Substitutions in a nanobody against a DUF551 domain-containing protein

The target, a DUF551 domain-containing protein: MKWNKFALRKTDEEEKQYFGTDEIWSEPVPDSEEMVLVSDGVTIWLDEWYSDTDGANLMDSDALGLYWMPLPELPKEVNNDSEV

The starting nanobody (both chains are numbered sequentially): EVKLVESGGGLVQPGGSLRLSCAASGRTFSSLLMGWYRQTPGKQRDLVAGISVDGDTGYGDSVKGRFTISRDNTKNTVYLQMNSLKPEDTAVYYCAAAEIVSGPGLPTIFWGQGTQVTVSS

Structure prediction before any mutation:
Amino acid sequence: MKWNKFALRKTDEEEKQYFGTDEIWSEPVPDSEEMVLVSDGVTIWLDEWYSDTDGANLMDSDALGLYWMPLPELPKEVNNDSEV
Amino acid sequence: EVKLVESGGGLVQPGGSLRLSCAASGRTFSSLLMGWYRQTPGKQRDLVAGISVDGDTGYGDSVKGRFTISRDNTKNTVYLQMNSLKPEDTAVYYCAAAEIVSGPGLPTIFWGQGTQVTVSS
Repeated sequence: MKWNKFALRKTDEEEKQYFGTDEIWSEPVPDSEEMVLVSDGVTIWLDEWYSDTDGANLMDSDALGLYWMPLPELPKEVNNDSEV
Repeated sequence: EVKLVESGGGLVQPGGSLRLSCAASGRTFSSLLMGWYRQTPGKQRDLVAGISVDGDTGYGDSVKGRFTISRDNTKNTVYLQMNSLKPEDTAVYYCAAAEIVSGPGLPTIFWGQGTQVTVSS
């Protein structure tokens, strides 16, 4: 598994007309309301990705420049609570 | 949050037509920017057609005059009518949605799972 980077990309002319912006979040991004692992290269924590009329970002962090990856699957027989 | 389900893909001969549909749920459809992207293996997804909440449309140069996007807000559905299909239109077609961003942040795209369109003689 590899870390994804939260980054922006330039829109092309068709997208600029469509979105009205010069930049959008570059894929991949988490699913909406998905809790993910987040890292600055030093520590790892949990945060949630969301999107609304104020734009898309992490709930408790500014995502730009951070890294993320999906949470692992839960154990099959017992739900392991990982408190971070 | 936003769920998008595409249908209508398939195999068609050059010069043929297909109509793609995308059903949306999870947010107010009439407030979403809707569109279609397409992707061939090894390339990035390209915007094919977009339709605003007001019904204004935009098209990529390679499909202008051949493809028509439309929306039906009563059925929460966006359509892509593809006419005069060419082999170079072969791709996976993705329904796409975005919130209109009025605040300080930037938008992201909500994607469907994709539907294959193959144009082959």

All structures and binding outcomes here were computed, not measured.

1. The first mutant carried G50N in the binder's CDR2, where Gly50 only grazed the target's helical Tyr18. Against the starting design, the G50N mutant lost heavily on predicted affinity. It could not be placed reliably on the target, so there were no new contacts to read. Glycine has no side chain, and there may have been too little room beside the tyrosine for an asparagine. The starting design remained the current lead.

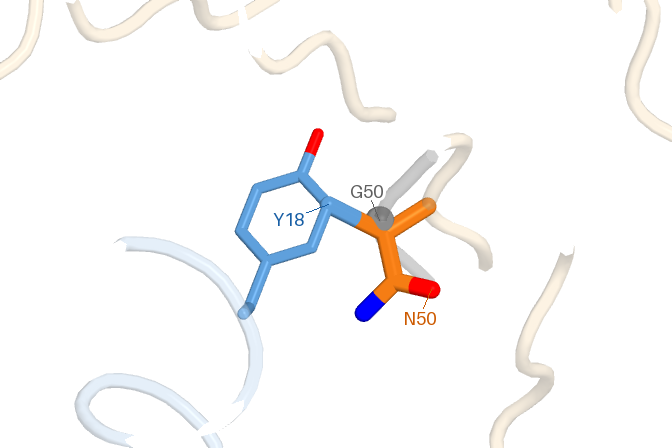
G50N beside target Tyr18, with the old side chain in gray, the new one in orange and the target in blue. The close-ups each come from a single predicted structure, whose polar contacts are dashed; the discussion ignores those that don't recur across predictions.

2. G103S added a small side chain in CDR3, where Gly103 formed a backbone-to-backbone hydrogen bond with the target's loop residue Thr53. The predicted outcome for engagement of the target was a large loss, and Gly103 was kept. No dependable complex emerged. Serine can make the same backbone bond in principle, so the likelier problem was shape: glycine allows turns that strain other residues.

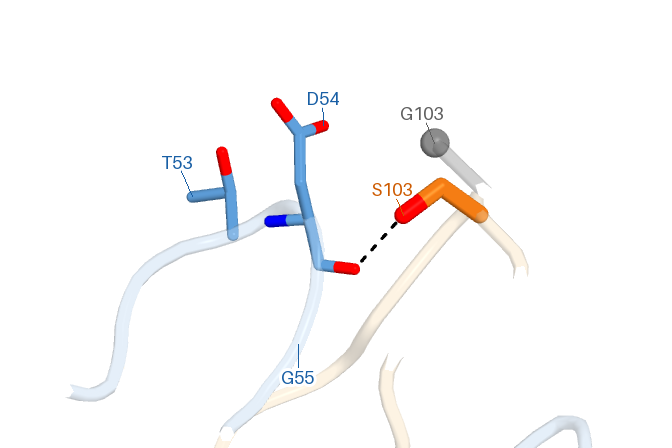
G103S with target Thr53, Asp54 and Gly55.

3. S102T changed the adjacent binder residue, Ser102, whose backbone also bonded to that of target Thr53. With S102T, the binder appeared to bind more tightly in the prediction, and this mutant became the current lead. Thr102 made the same bond, so the contacts did not explain the gain.

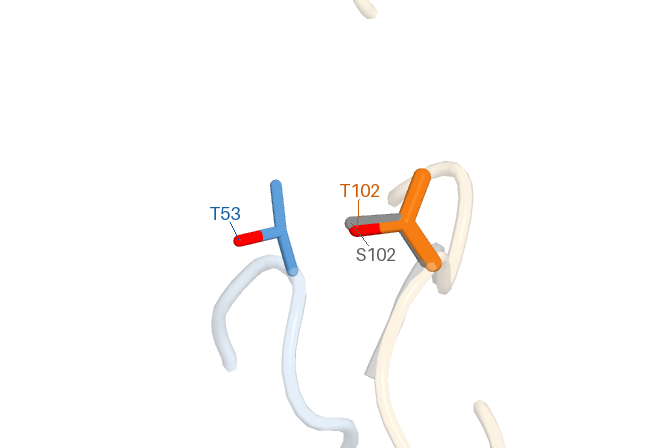
S102T with target Thr53.

4. P107V replaced a CDR3 proline that rested against target Thr21 and Ile24 and shared a backbone hydrogen bond with target Trp25. Against the current lead, the P107V mutant lost by a wide margin on computed affinity and was dropped. Its position on the target was uncertain. Valine is nonpolar and close to proline in size, which suggested that the ring's shape and its restraint on the backbone mattered.

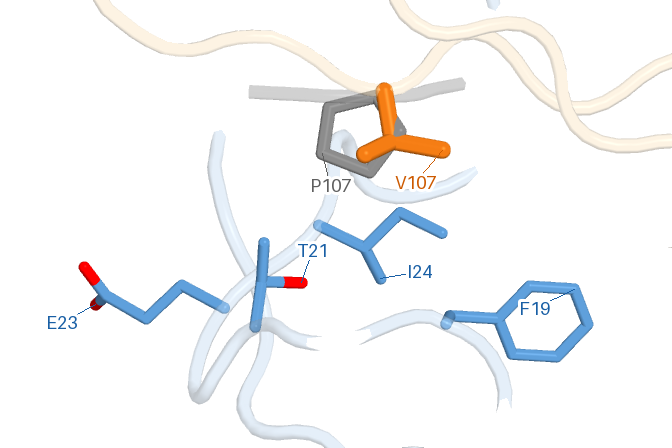
P107V overlaid on the earlier design's pose, with target Phe19, Thr21, Glu23 and Ile24.

5. V101Q put a longer, polar side chain in CDR3, where Val101 lay against target Gly55. The outcome for modelled engagement was a large loss, so valine stayed. Gln101 hydrogen-bonded to the backbone of Gly55 and binder Thr102 gained a bond to target Thr53, while binder Leu106 lost contact with target Thr21. Added hydrogen bonds need not help, because polar groups give up bonds to water to form them. A compact nonpolar group probably fitted better over the target's glycine.

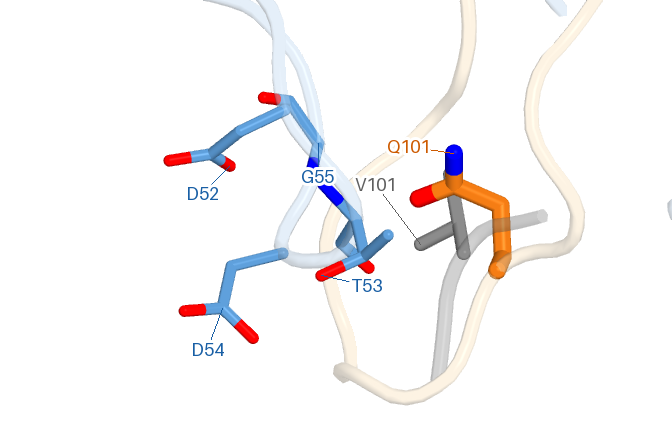
V101Q with target Asp52, Thr53, Asp54 and Gly55.

6. I100P introduced proline at a CDR3 position where isoleucine had only a glancing contact with target Thr53. With I100P, the binder was predicted to hold the target more tightly, and the substitution joined S102T in the current lead. Pro100 made equally little contact, but the backbone of binder Gly35 gained a hydrogen bond to target Tyr18. The benefit was plausibly indirect, with proline stiffening CDR3 in a shape suited to binding.

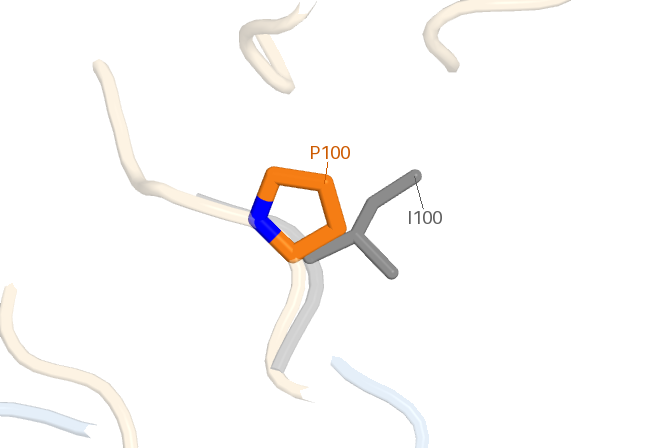
I100P, with no target residue near enough to be drawn.

7. L106G removed a CDR3 side chain that nestled among target Leu8, Thr21 and Glu23, at a position whose backbone bonded to that of target Ala56. Against the current lead, the L106G mutant fell far behind on predicted affinity and was not kept. The model found no convincing arrangement of the two proteins. Glycine presumably both gave up the leucine's packing and loosened the loop.

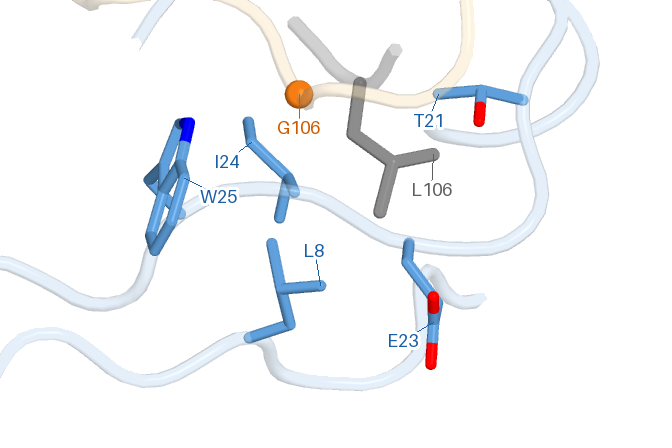
L106G with target Leu8, Thr21, Glu23, Ile24 and Trp25.

8. F110T exchanged the aromatic ring of binder Phe110, which leaned on target Ser32 and Ser51, for a small polar group. The computed outcome for engagement was essentially no change, and the current lead stood. Thr110 had no lasting contact with the target, and hydrogen bonds from binder Glu1 to target Glu33 and from binder Arg27 to target Ser51 disappeared. A ring lying on two serines covers little nonpolar target surface, which may be why it was dispensable.

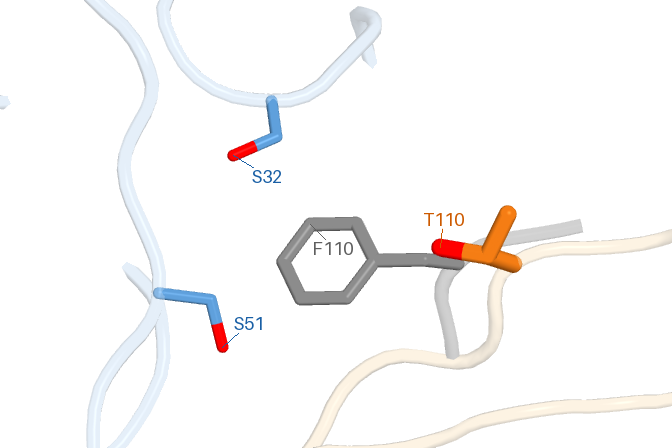
F110T with target Ser32 and Ser51.

9. V101G stripped away the side chain with which binder Val101 covered target Gly55. With V101G, the binder appeared in the model to bind far less tightly, so valine was again retained. No trustworthy binding geometry was found. Together with V101Q, this suggested a need for a compact, branched, nonpolar residue, which could both touch the target's loop and steady the binder's own.

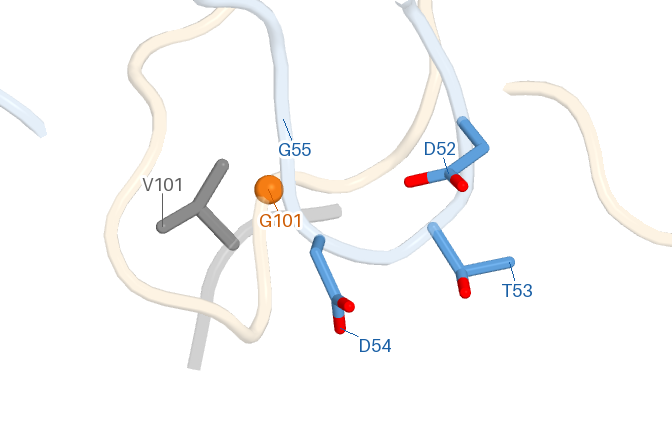
V101G with target Asp52, Thr53, Asp54 and Gly55.

10. G105L added bulk at Gly105 of CDR3, whose main chain was hydrogen-bonded to that of target Asp54. Against the current lead, the G105L mutant lost badly on expected affinity and was set aside. Leu105 kept the bond and touched target Tyr50, Asp54, Gly55 and Ala56. However, binder Leu106 parted from target Thr21, binder Thr108 from target Trp49, and binder Glu1 lost its bond to target Glu33. Making room for leucine probably shifted its neighbours out of better positions.

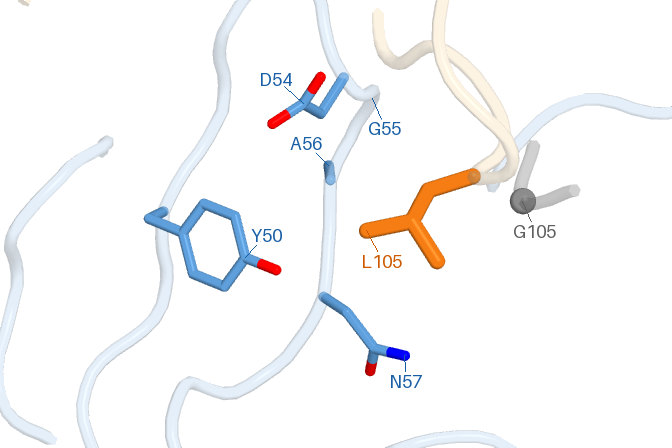
G105L with target Tyr50, Asp54, Gly55, Ala56 and Asn57.

11. P107Y placed an aromatic residue where binder Pro107 met target Phe19, Thr21 and Ile24 and bonded to the backbone of target Trp25. The outcome for predicted engagement was a loss, and proline stayed. Tyr107 preserved those contacts, while binder Glu99 and Leu106 picked up contacts with target Thr53 and Trp25, respectively. Yet the backbone bonds from binder Gly103 and Gly105 to target Thr53 and Asp54 were gone, as was the bond from binder Glu1 to target Glu33. Proline therefore seemed to help position the stretch of loop preceding it.

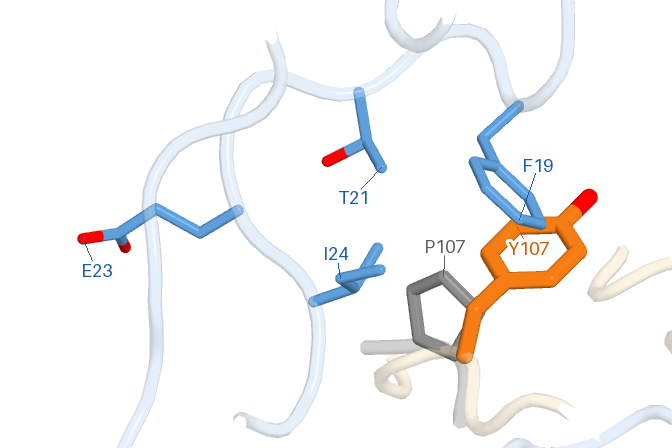
P107Y with target Phe19, Thr21, Glu23 and Ile24.

12. I51L moved the side-chain branch of Ile51, a CDR2 residue that just brushed target Tyr18. With I51L, the binder was predicted to bind about as tightly as before, and the substitution was not carried forward. The backbone of Leu51 formed a hydrogen bond to Tyr18. Since that bond did not involve the new side chain, it may have reflected a small shift of little energetic value.

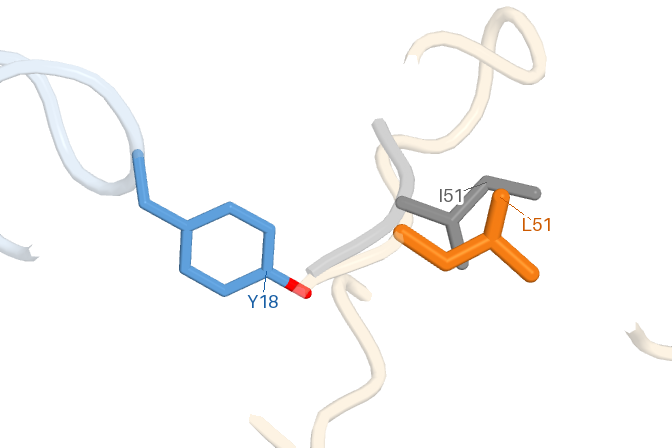
I51L with target Tyr18.

13. E99D shortened an acidic CDR3 side chain that lay against target Asp52. Against the current lead, the E99D mutant won on predicted affinity and took its place, retaining I100P and S102T. Asp99 still touched Asp52, and it also contacted and hydrogen-bonded to Ser51 on a target strand. The charge was unchanged, so the likely cause was reach: one fewer methylene group set the carboxylate where it could meet the serine, with less flexibility to give up.

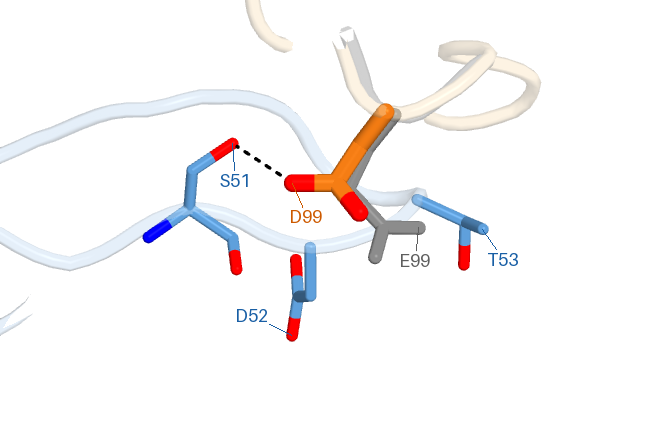
E99D with target Ser51, Asp52 and Thr53.

14. T102D brought a negative charge to binder position 102, where threonine was linked backbone to backbone with target Thr53. The modelled outcome for engagement was no real change, so Thr102 remained. Asp102 kept the same link. Because aspartate served about as well, threonine's earlier advantage over serine was hard to attribute to its methyl group alone.

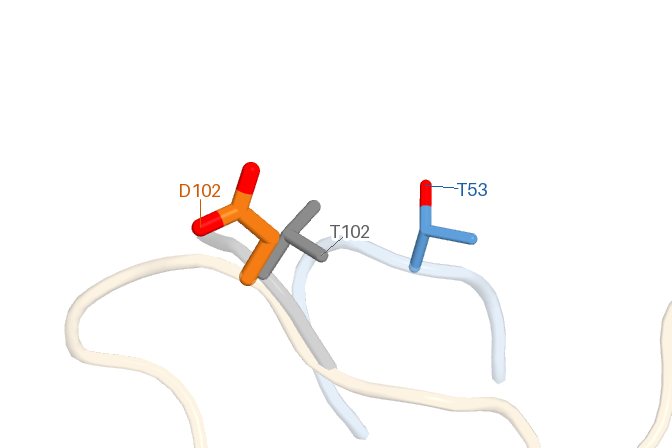
T102D with target Thr53.

15. P107M set a flexible nonpolar chain in place of the binder proline that contacted target Phe19, Thr21, Ile24 and Trp25. With P107M, the modelled binder appeared to bind less tightly, and the current lead was unchanged. Met107 kept the Phe19 contact and the Trp25 backbone bond but lost the other two contacts. Binder Ile51 gained a bond to target Tyr18, and binder Leu106 settled against Trp25. Meanwhile binder Gly35, Ala98 and Gly103 lost their respective links to target Tyr18, Phe19 and Thr53. Branched, aromatic and flexible replacements had all fallen short, pointing again to proline's control of loop shape.

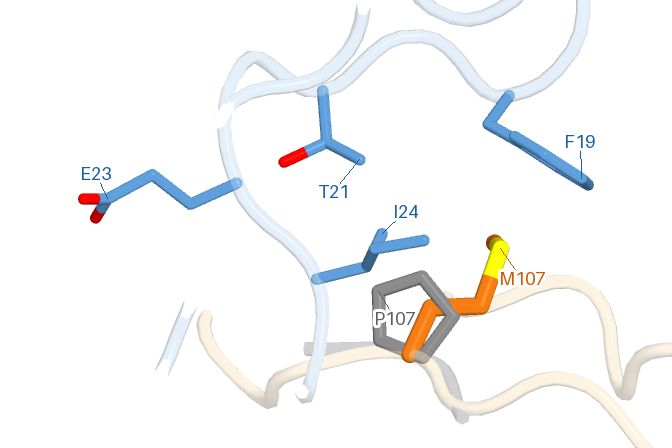
P107M with target Phe19, Thr21, Glu23 and Ile24.

16. T108P introduced proline where Thr108 of CDR3 sat against Trp25, Trp49 and Ala56 on the target's strands. Against the current lead, the T108P mutant lost a great deal of computed affinity and was discarded. No reliable bound structure was obtained. Proline's rigidity helps only where the backbone already suits it, and here it may have distorted the segment lying along the target while removing threonine's fit against the tryptophans.

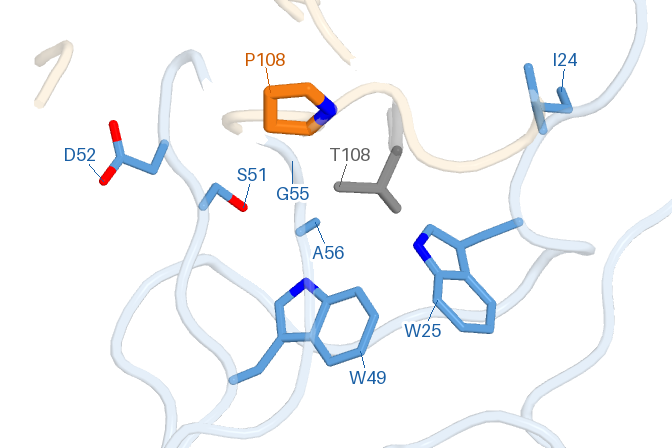
T108P with nearby target residues, including Trp25, Trp49 and Ala56.

17. R27E reversed the charge of Arg27 in CDR1, which hydrogen-bonded to target Ser32. The expected outcome for engagement was little or no change, and arginine was retained. Glu27 made no persistent contact, and binder Glu1 now lay near the similarly charged target Glu33. The arginine's bond was probably peripheral and easily replaced by water.

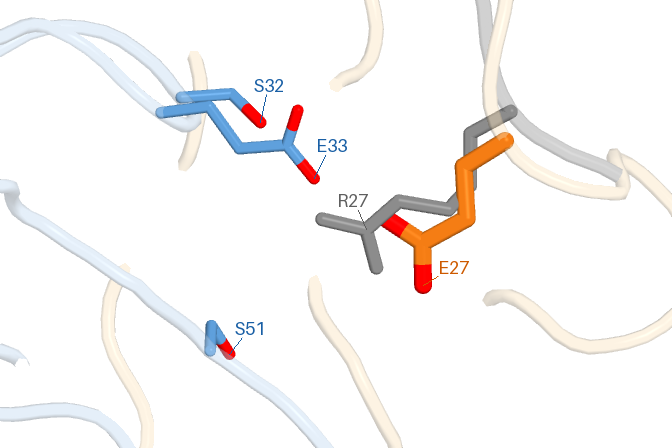
R27E with target Ser32, Glu33 and Ser51.

18. I51F put an aromatic ring at binder Ile51, which made only marginal contact with target Tyr18. With I51F, the binder appeared by computation to bind about as tightly, and the current lead stayed as it was. Phe51 scarcely reached the tyrosine either, and binder Arg27 lost its bond to target Ser32. As with leucine, the side chain here seemed to contribute little to the interface.

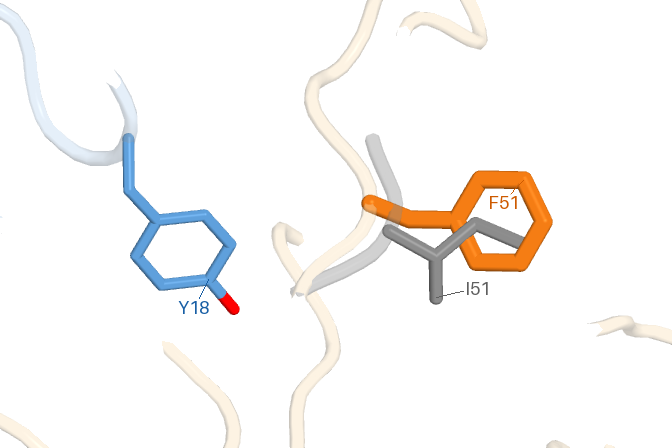
I51F with target Tyr18.

19. F110S substituted serine for the binder phenylalanine lying on target Ser32 and Ser51. Against the current lead, the F110S mutant roughly tied on predicted affinity and was not adopted. Ser110 found no stable partner, and binder Glu1 and Arg27 lost their bonds to target Glu33 and Ser32, respectively. This echoed F110T and suggested that this patch added little.

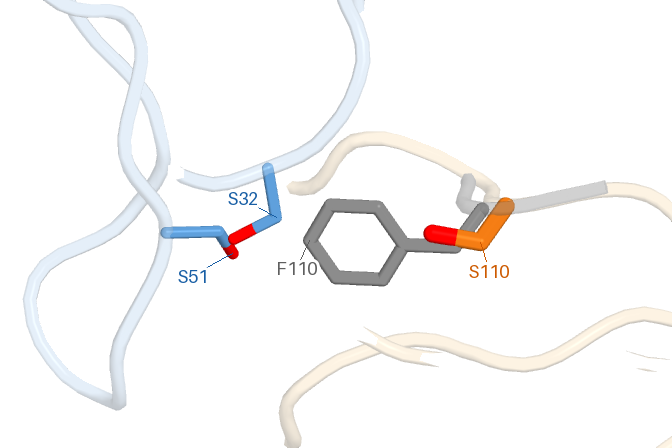
F110S with target Ser32 and Ser51.

The best design overall was E99D/I100P/S102T, which had a confidently modelled interface and was predicted to bind far better than the starting nanobody.

Its sequence: EVKLVESGGGLVQPGGSLRLSCAASGRTFSSLLMGWYRQTPGKQRDLVAGISVDGDTGYGDSVKGRFTISRDNTKNTVYLQMNSLKPEDTAVYYCAAADPVTGPGLPTIFWGQGTQVTVSS

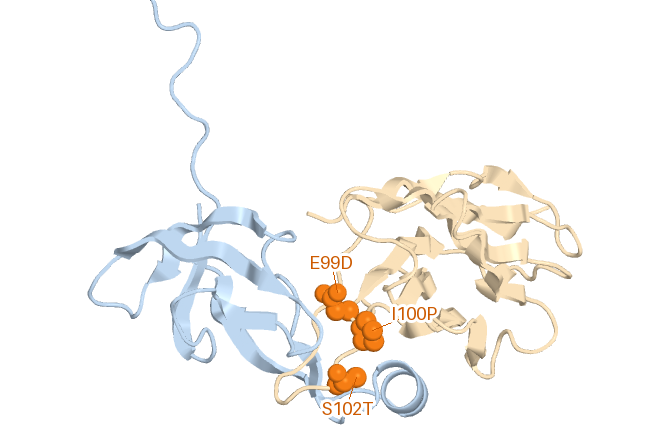
The whole final complex, with the target in pale blue, the binder in pale orange and the E99D/I100P/S102T side chains as orange spheres.

The predictions favored a binder whose CDR3 was shaped to pair its backbone with target Trp25, Thr53, Asp54 and Ala56. In the binder, that meant a short acidic residue at 99 to meet target Ser51, proline at 100 and 107, compact valine at 101, threonine or aspartate at 102, and glycine at 103 and 105. Binder Leu106 and Thr108 supplied packing against the target's strands. Beside target Tyr18, glycine was preferred to asparagine at binder position 50. Binder Leu33, Tyr37, Leu47 and Ile109 also contacted the target's helical residues, but were never varied.

Binder positions 27, 51 and 110 tolerated the substitutions tried without any predicted gain. The changes to avoid were adding side chains to the glycines at 50, 103 and 105, removing those of Val101 or Leu106, making position 101 long and polar, replacing Pro107, and putting proline at 108. New contacts generally brought no predicted benefit when they came at the expense of the loop's existing fit.